The starting design is a helical minibinder of 77 residues, set against HutX, a bacterial heme carrier protein.

Target sequence: MSDLQQKIKEQIQKDDKYTVAKLAQALNVKEIDILLNLPNEVATHANGDKFDEIIGELETWGEVLIVKNTPSFILEIRSKIGKGSYMRGYYNFSHEAPLSGHLKASDIDKIVFLSAKVVMGMISHSVMFLDKDGNDIFKVYVARDKNREFIPEQLEKFQALKKSFEK

Starting binder: SVDEFVDAMSDDELEQLLDILGLDDKEELKKFIRNPKNKEKTLKGLYKFVYEYVREYDPGTSFIDALDYAEDFVESQ

The predicted pose of the binder on its target:
Amino acid sequence: MSDLQQKIKEQIQKDDKYTVAKLAQALNVKEIDILLNLPNEVATHANGDKFDEIIGELETWGEVLIVKNTPSFILEIRSKIGKGSYMRGYYNFSHEAPLSGHLKASDIDKIVFLSAKVVMGMISHSVMFLDKDGNDIFKVYVARDKNREFIPEQLEKFQALKKSFEK
Amino acid sequence: SVDEFVDAMSDDELEQLLDILGLDDKEELKKFIRNPKNKEKTLKGLYKFVYEYVREYDPGTSFIDALDYAEDFVESQ
């Protein structure tokens, strides 16, 4: 276990209501350093060259919640991820789904599968697509139904995919 | 329940929500939330709290999911 991994475990034992941001601040590291060193139960990760495999799995999940947060704009879209295609160095999302557009997939450095306690004690399950600087390009959340319960098939697929990248 | 909701919040979350609502401590917050006259103020306070806290401290949360959770809590009271 790395020194950072041990420090993270110690911080989590002291405060089980941590966030990635607070851990990074407490340990004086970048948030990406936290994300890559969380216990397997909380996070697993893949290199960006696994994007085609991972996005292909997400195509089978049905409607998900797709998120991009910026300081001035929080964008959240309920959409399936349709079968995309490559053109001119971009991965092009399907035009047949609400999420459309063009992703420079070569900019993806890490893909993180995160199962974490979040604000107000909620549980979140997400796939984070990160660039080489550790900034999110976009995120995909396991969706919830109208009763606020995770969609069971989607959660099962998320957990299987996350587990397949355990260290 | 109000107790479960408030007790699930971290000290940092409580500090920010208390500041937003102009309250002094956890027990005052519980009394405030339990009072049906404060229902709308509680909801607006939670919206502001989610917006400010999630953007700064919780990159692992969907804004929509957090707002929906807060709404469900308030409506269940």

All structures and effects on binding described here come from computational prediction, not from measurement.

The binder's E13, F49, V50, Y53 and Y69 gather around target V119, M120 and M122. Its loop from P59 to S62 crosses the target's strands and leads into helix 5, where the backbones of F63 and I64 hydrogen-bond to target E76. Binder D12, D65 and D68 form salt bridges with target K22, R144 and R148, respectively.

Each candidate is made from, and compared with, the best design so far, called the template. Substitutions always refer to the binder.

## Candidate 1

F5→Y alters a ring resting on target M120, D65→W removes the salt bridge to target R144, and A66→G trims a residue grazing target V119, M120 and M122. The result is a large predicted loss, with no reliable placement of the binder. Lost charge pairing could contribute, as could a flexible glycine in helix 5.

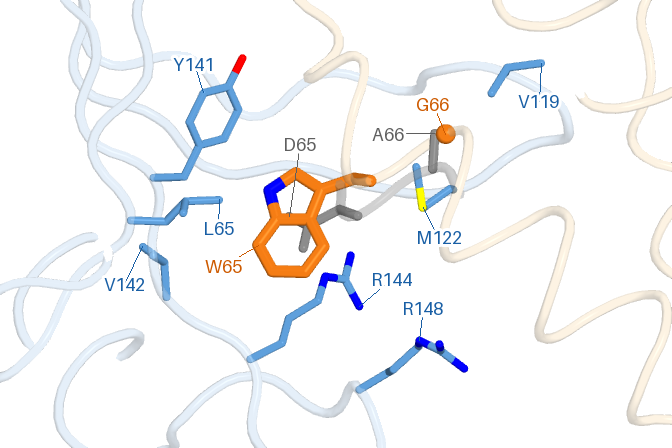
D65→W and A66→G near target V119, M122 and R144, with old side chains gray, new ones orange and target residues blue. The close-ups each come from a single predicted structure, whose polar contacts are dashed; only those that persist from model to model count as bonds in the text.

## Candidate 2

Y57→D replaces a ring that just brushes target T19 and A21, and Y69→S replaces one lying against target M120 and M122. This candidate is predicted to bind more weakly, and its position is uncertain. Serine probably cannot cover the methionines, though the added charge at 57 may also matter.

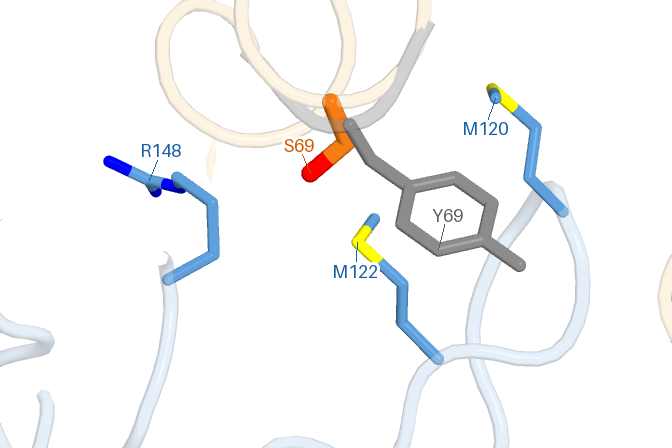
Y69→S with target M120, M122 and R148.

## Candidate 3

V54→W enlarges a helix 4 residue that has no steady target contact. The candidate is inferior by the score. Tryptophan reaches target N69 and I74, but binder T61 loses target V119 and binder S62 loses target Y141. The bulky ring may gain its contacts by displacing the loop.

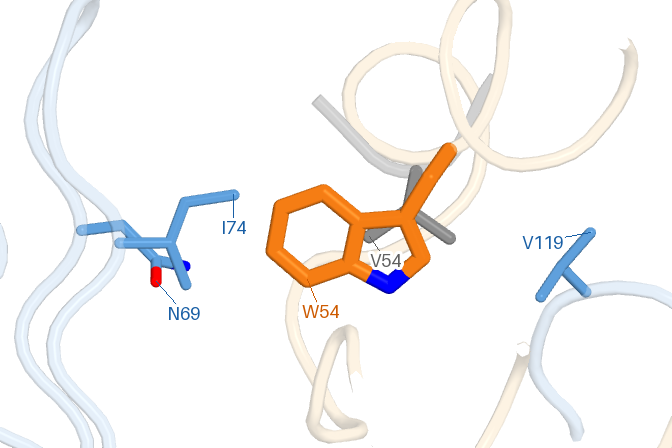
V54→W with target N69, I74 and V119.

## Candidate 4

F5→M changes the contact with target M120. E13→D shortens a side chain that lies against target V119 and hydrogen-bonds to the backbone of target M120. Predicted binding drops sharply, and no dependable pose emerges. Aspartate keeps the charge but may fall short of that backbone; the loss of the F5 ring is another possible cause.

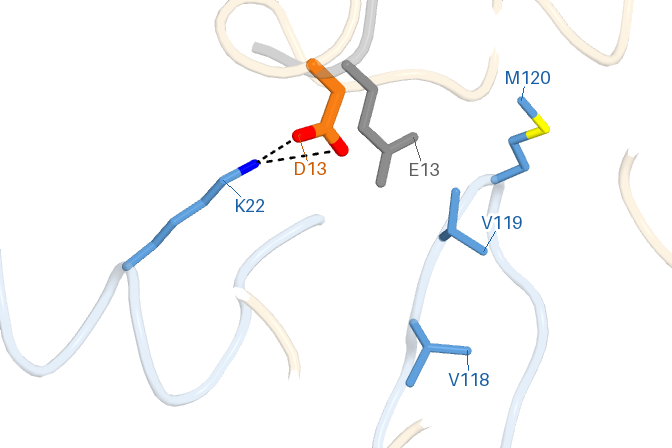
E13→D with target K22, V119 and M120.

## Candidate 5

A8→Y enlarges a residue skimming target K17, M120 and G121, while R55→Y replaces an arginine resting on target P71. The pair brings a predicted loss and an uncertain placement. Either rigid ring might fit poorly at these target loops.

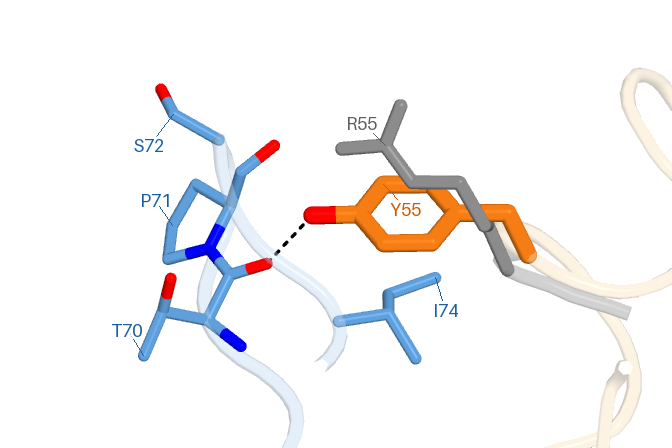
R55→Y with target T70, P71, S72 and I74.

## Candidate 6

S10→A changes a residue touching target K17. T61→A shrinks one that contacts target V118 and V119 and bonds through its backbone to target Y141. The candidate is predicted to bind more tightly and becomes the template.

A10 still touches target K17, A61 retains only target V118, and binder D68 gains a salt bridge to target R78. A smaller residue at 61 may let the loop and helix 5 settle differently, although neither substitution is tested alone.

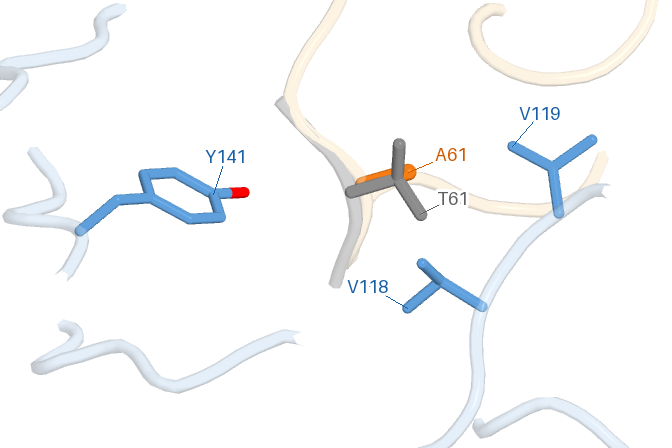
T61→A with target V118, V119 and Y141.

## Candidate 7

E13→Q neutralizes the side chain bonded to the backbone of target M120, and A66→F puts a ring where alanine grazes target V119, M120 and M122. A large predicted loss follows, leaving the pose unresolved. Glutamine may accept the hydrogen bond less well, or phenylalanine may crowd the methionine loop.

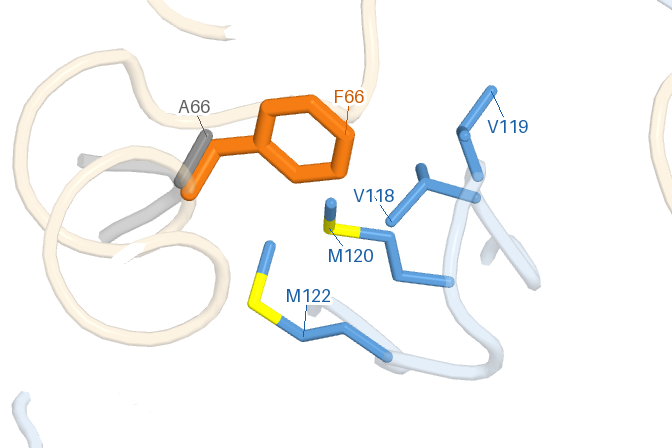
A66→F with target V119, M120 and M122.

## Candidate 8

G60→Q adds a side chain to a loop residue whose backbone bonds to target Y141. This is a predicted gain, and Q60 is carried forward.

Glutamine keeps the backbone bond and nestles against target V20, L114 and M128, while binder D68 loses its salt bridge to target R148. The likely benefit is that its methylene groups cover nonpolar surface that glycine leaves bare.

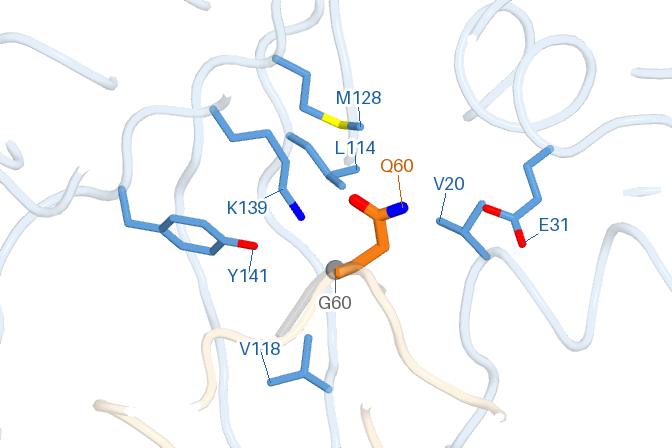
G60→Q with target V20, L114, M128 and Y141.

## Candidate 9

S1→G alters a terminus with no lasting target contact, and A10→S restores serine beside target K17. I64→S replaces a residue meeting target E76 through both side chain and backbone. The score is essentially unchanged, so the template stays.

S64 keeps the backbone bond and trades packing for a side-chain hydrogen bond to target E76, while binder D58 loses target T19. Serine's uneventful return at 10 hints that T61→A mattered more in candidate 6.

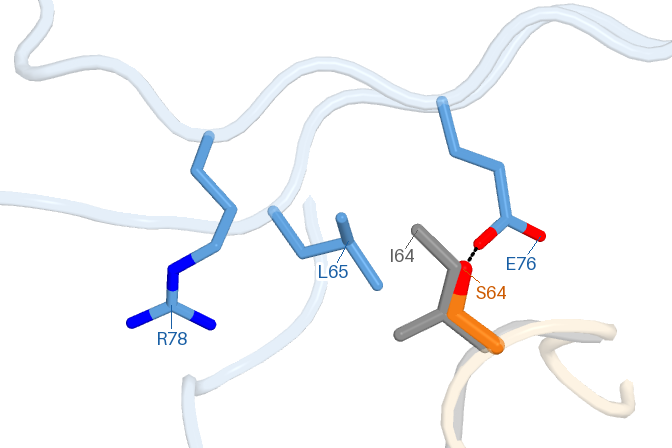
I64→S with target L65, E76 and R78.

## Candidate 10

M9→F changes a residue whose backbone bonds to target K17, and Y57→N removes the ring brushing target T19 and A21. Superior by the score, this becomes the template.

F9 keeps its backbone bond and leans on target M120, which binder F5 releases; N57 merely grazes target A21. Binder E13 gains a salt bridge to target K22, while binder Y53 and D58 lose target K22 and T19, respectively. Aromatic rings pair well with methionine, so F9 is a plausible contributor, and the ring at 57 appears dispensable.

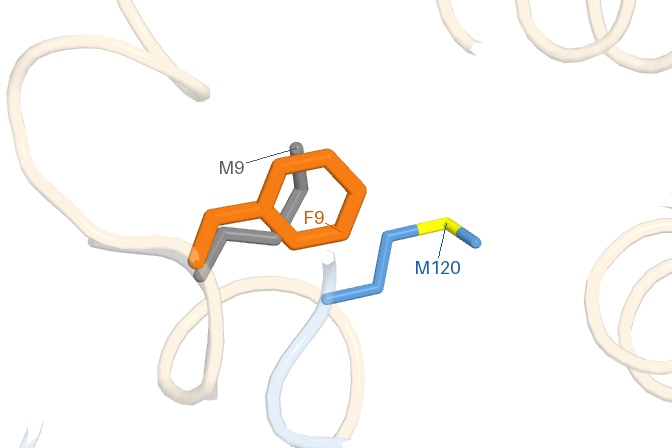
M9→F with target M120.

## Candidate 11

F63→Y adds a hydroxyl to the ring against target I74, and A66→I enlarges the alanine near target V119, M120 and M122. The candidate is predicted to bind far more weakly.

Y63 keeps the old contacts, I66 presses on target V119 and M122, and binder Y53 and R55 gain contacts. However, binder V50 loses target M120, and binder D58 loses target V118 and V119. Isoleucine may wedge this region apart, or the hydroxyl may be poorly accommodated.

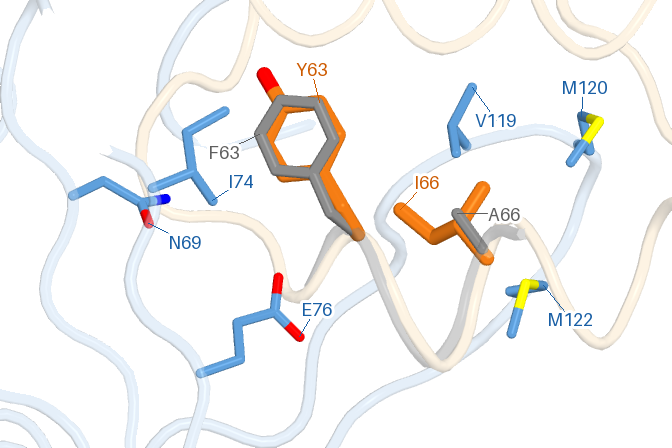
A66→I and F63→Y with target I74, E76, V119 and M122.

## Candidate 12

A8→F enlarges the residue skimming target K17, M120 and G121. Q60→A shortens the side chain against target V20, L114 and M128, and I64→N changes a partner of target E76. The predicted loss is large.

F8 and N64 keep their predecessors' contacts, but A60 makes only backbone bonds, and the salt bridges from binder E13 and D68 disappear. Uncovering the nonpolar patch probably contributes, in keeping with candidate 8.

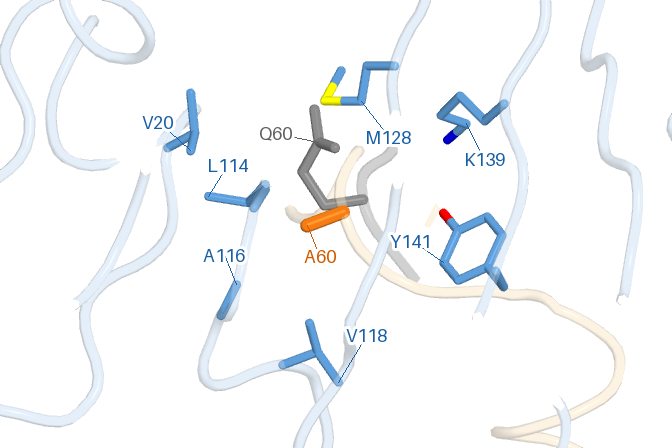
Q60→A with target V20, L114, M128 and Y141.

## Candidate 13

D7→H changes a residue bonded through its backbone to target K17, and V54→M lengthens one that now touches target V119. The combination is inferior by the score.

Both contacts survive, but binder E13 loses its salt bridge to target K22 and binder Q60 loses target M128. Extra bulk at 54 may again disturb the loop, or removing an acid near a lysine may be costly.

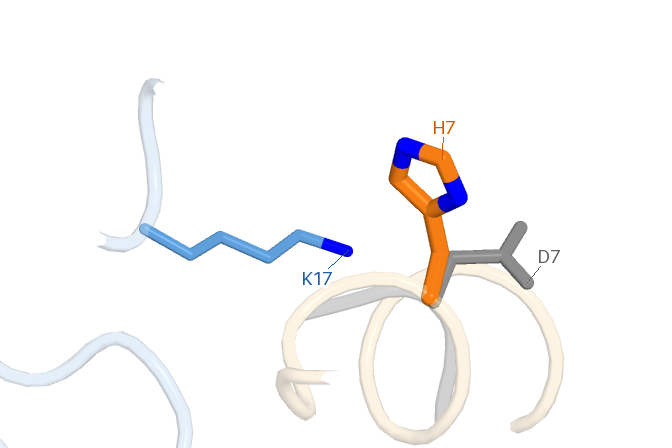
D7→H with target K17.

## Candidate 14

Y69→I swaps the ring lying on target M120 and M122 for a branched aliphatic group. On its own, it produces a predicted loss.

I69 touches target M122 and R148 but misses M120. Binder D65 gains a salt bridge to target R144, while binder E13 loses its bridge to target K22. Taken with candidate 2, this suggests that position 69 needs the reach of a ring.

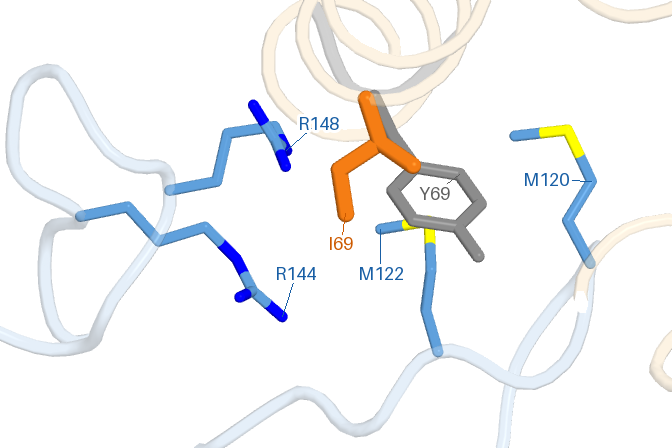
Y69→I with target M120, M122 and R148.

## Candidate 15

L17→V and Y47→K change residues without steady target contacts. D58→T replaces one that touches target V118 and hydrogen-bonds to the backbone of target V119. The candidate is predicted to bind more tightly, and all three substitutions are kept.

T58 bonds to the backbone of target V118 and contacts both valines. Binder R55 gains target P71 and I74, and binder Q60 hydrogen-bonds to target E31, although binder E13, V50 and V54 each lose contact with a partner. Threonine's hydroxyl and methyl plausibly suit this mix of backbone and nonpolar surface, but the other substitutions may act indirectly.

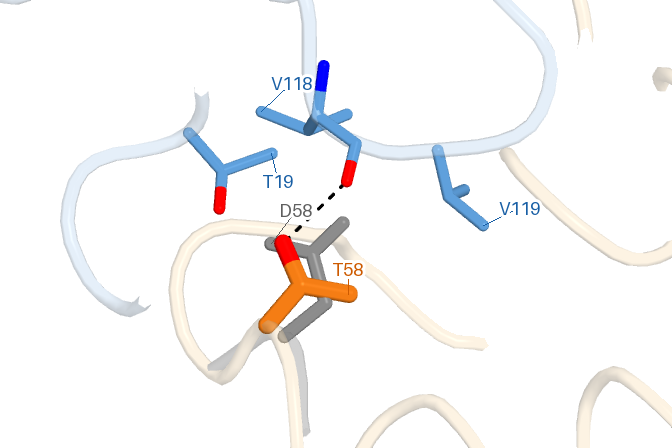
D58→T with target T19, V118 and V119.

## What the predictions favor

Candidate 15 is the best design, with a confidently modelled interface and a large predicted gain over the start. It carries M9→F, S10→A, L17→V, Y47→K, Y57→N, D58→T, G60→Q and T61→A.

Final binder: SVDEFVDAFADDELEQVLDILGLDDKEELKKFIRNPKNKEKTLKGLKKFVYEYVRENTPQASFIDALDYAEDFVESQ

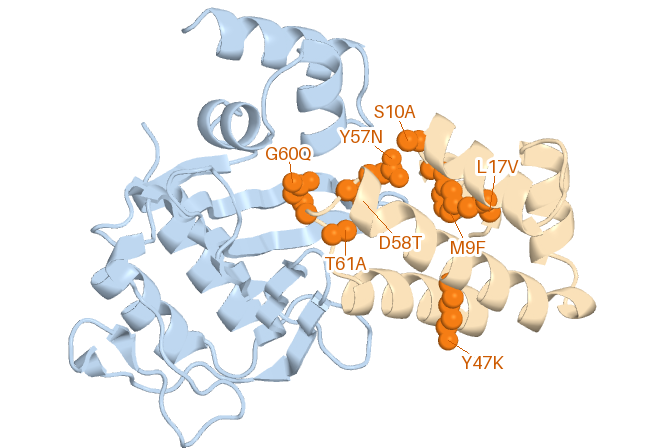
The final complex, with the target pale blue, the binder pale orange and side chains that differ from the start as orange spheres.

The predictions favor aromatic cover for the target's V119–M122 loop, supplied by binder F9, F49, Y53 and especially Y69, with E13 reaching the backbone of target M120. In the binder's own loop, they favor glutamine at 60, long enough to cover target V20 and L114 and polar enough to meet E31. Threonine at 58 and alanine at 61 also appear suitable. Backbone bonds from binder 63 and 64 hold target E76, while binder D12 and D68 pair with target K22 and R78.

The clearest things to avoid are tryptophan at 54 and isoleucine at 69. Replacing F5, A8, E13 or A66, or shortening Q60, also looks unfavorable, though those changes appear only in combinations.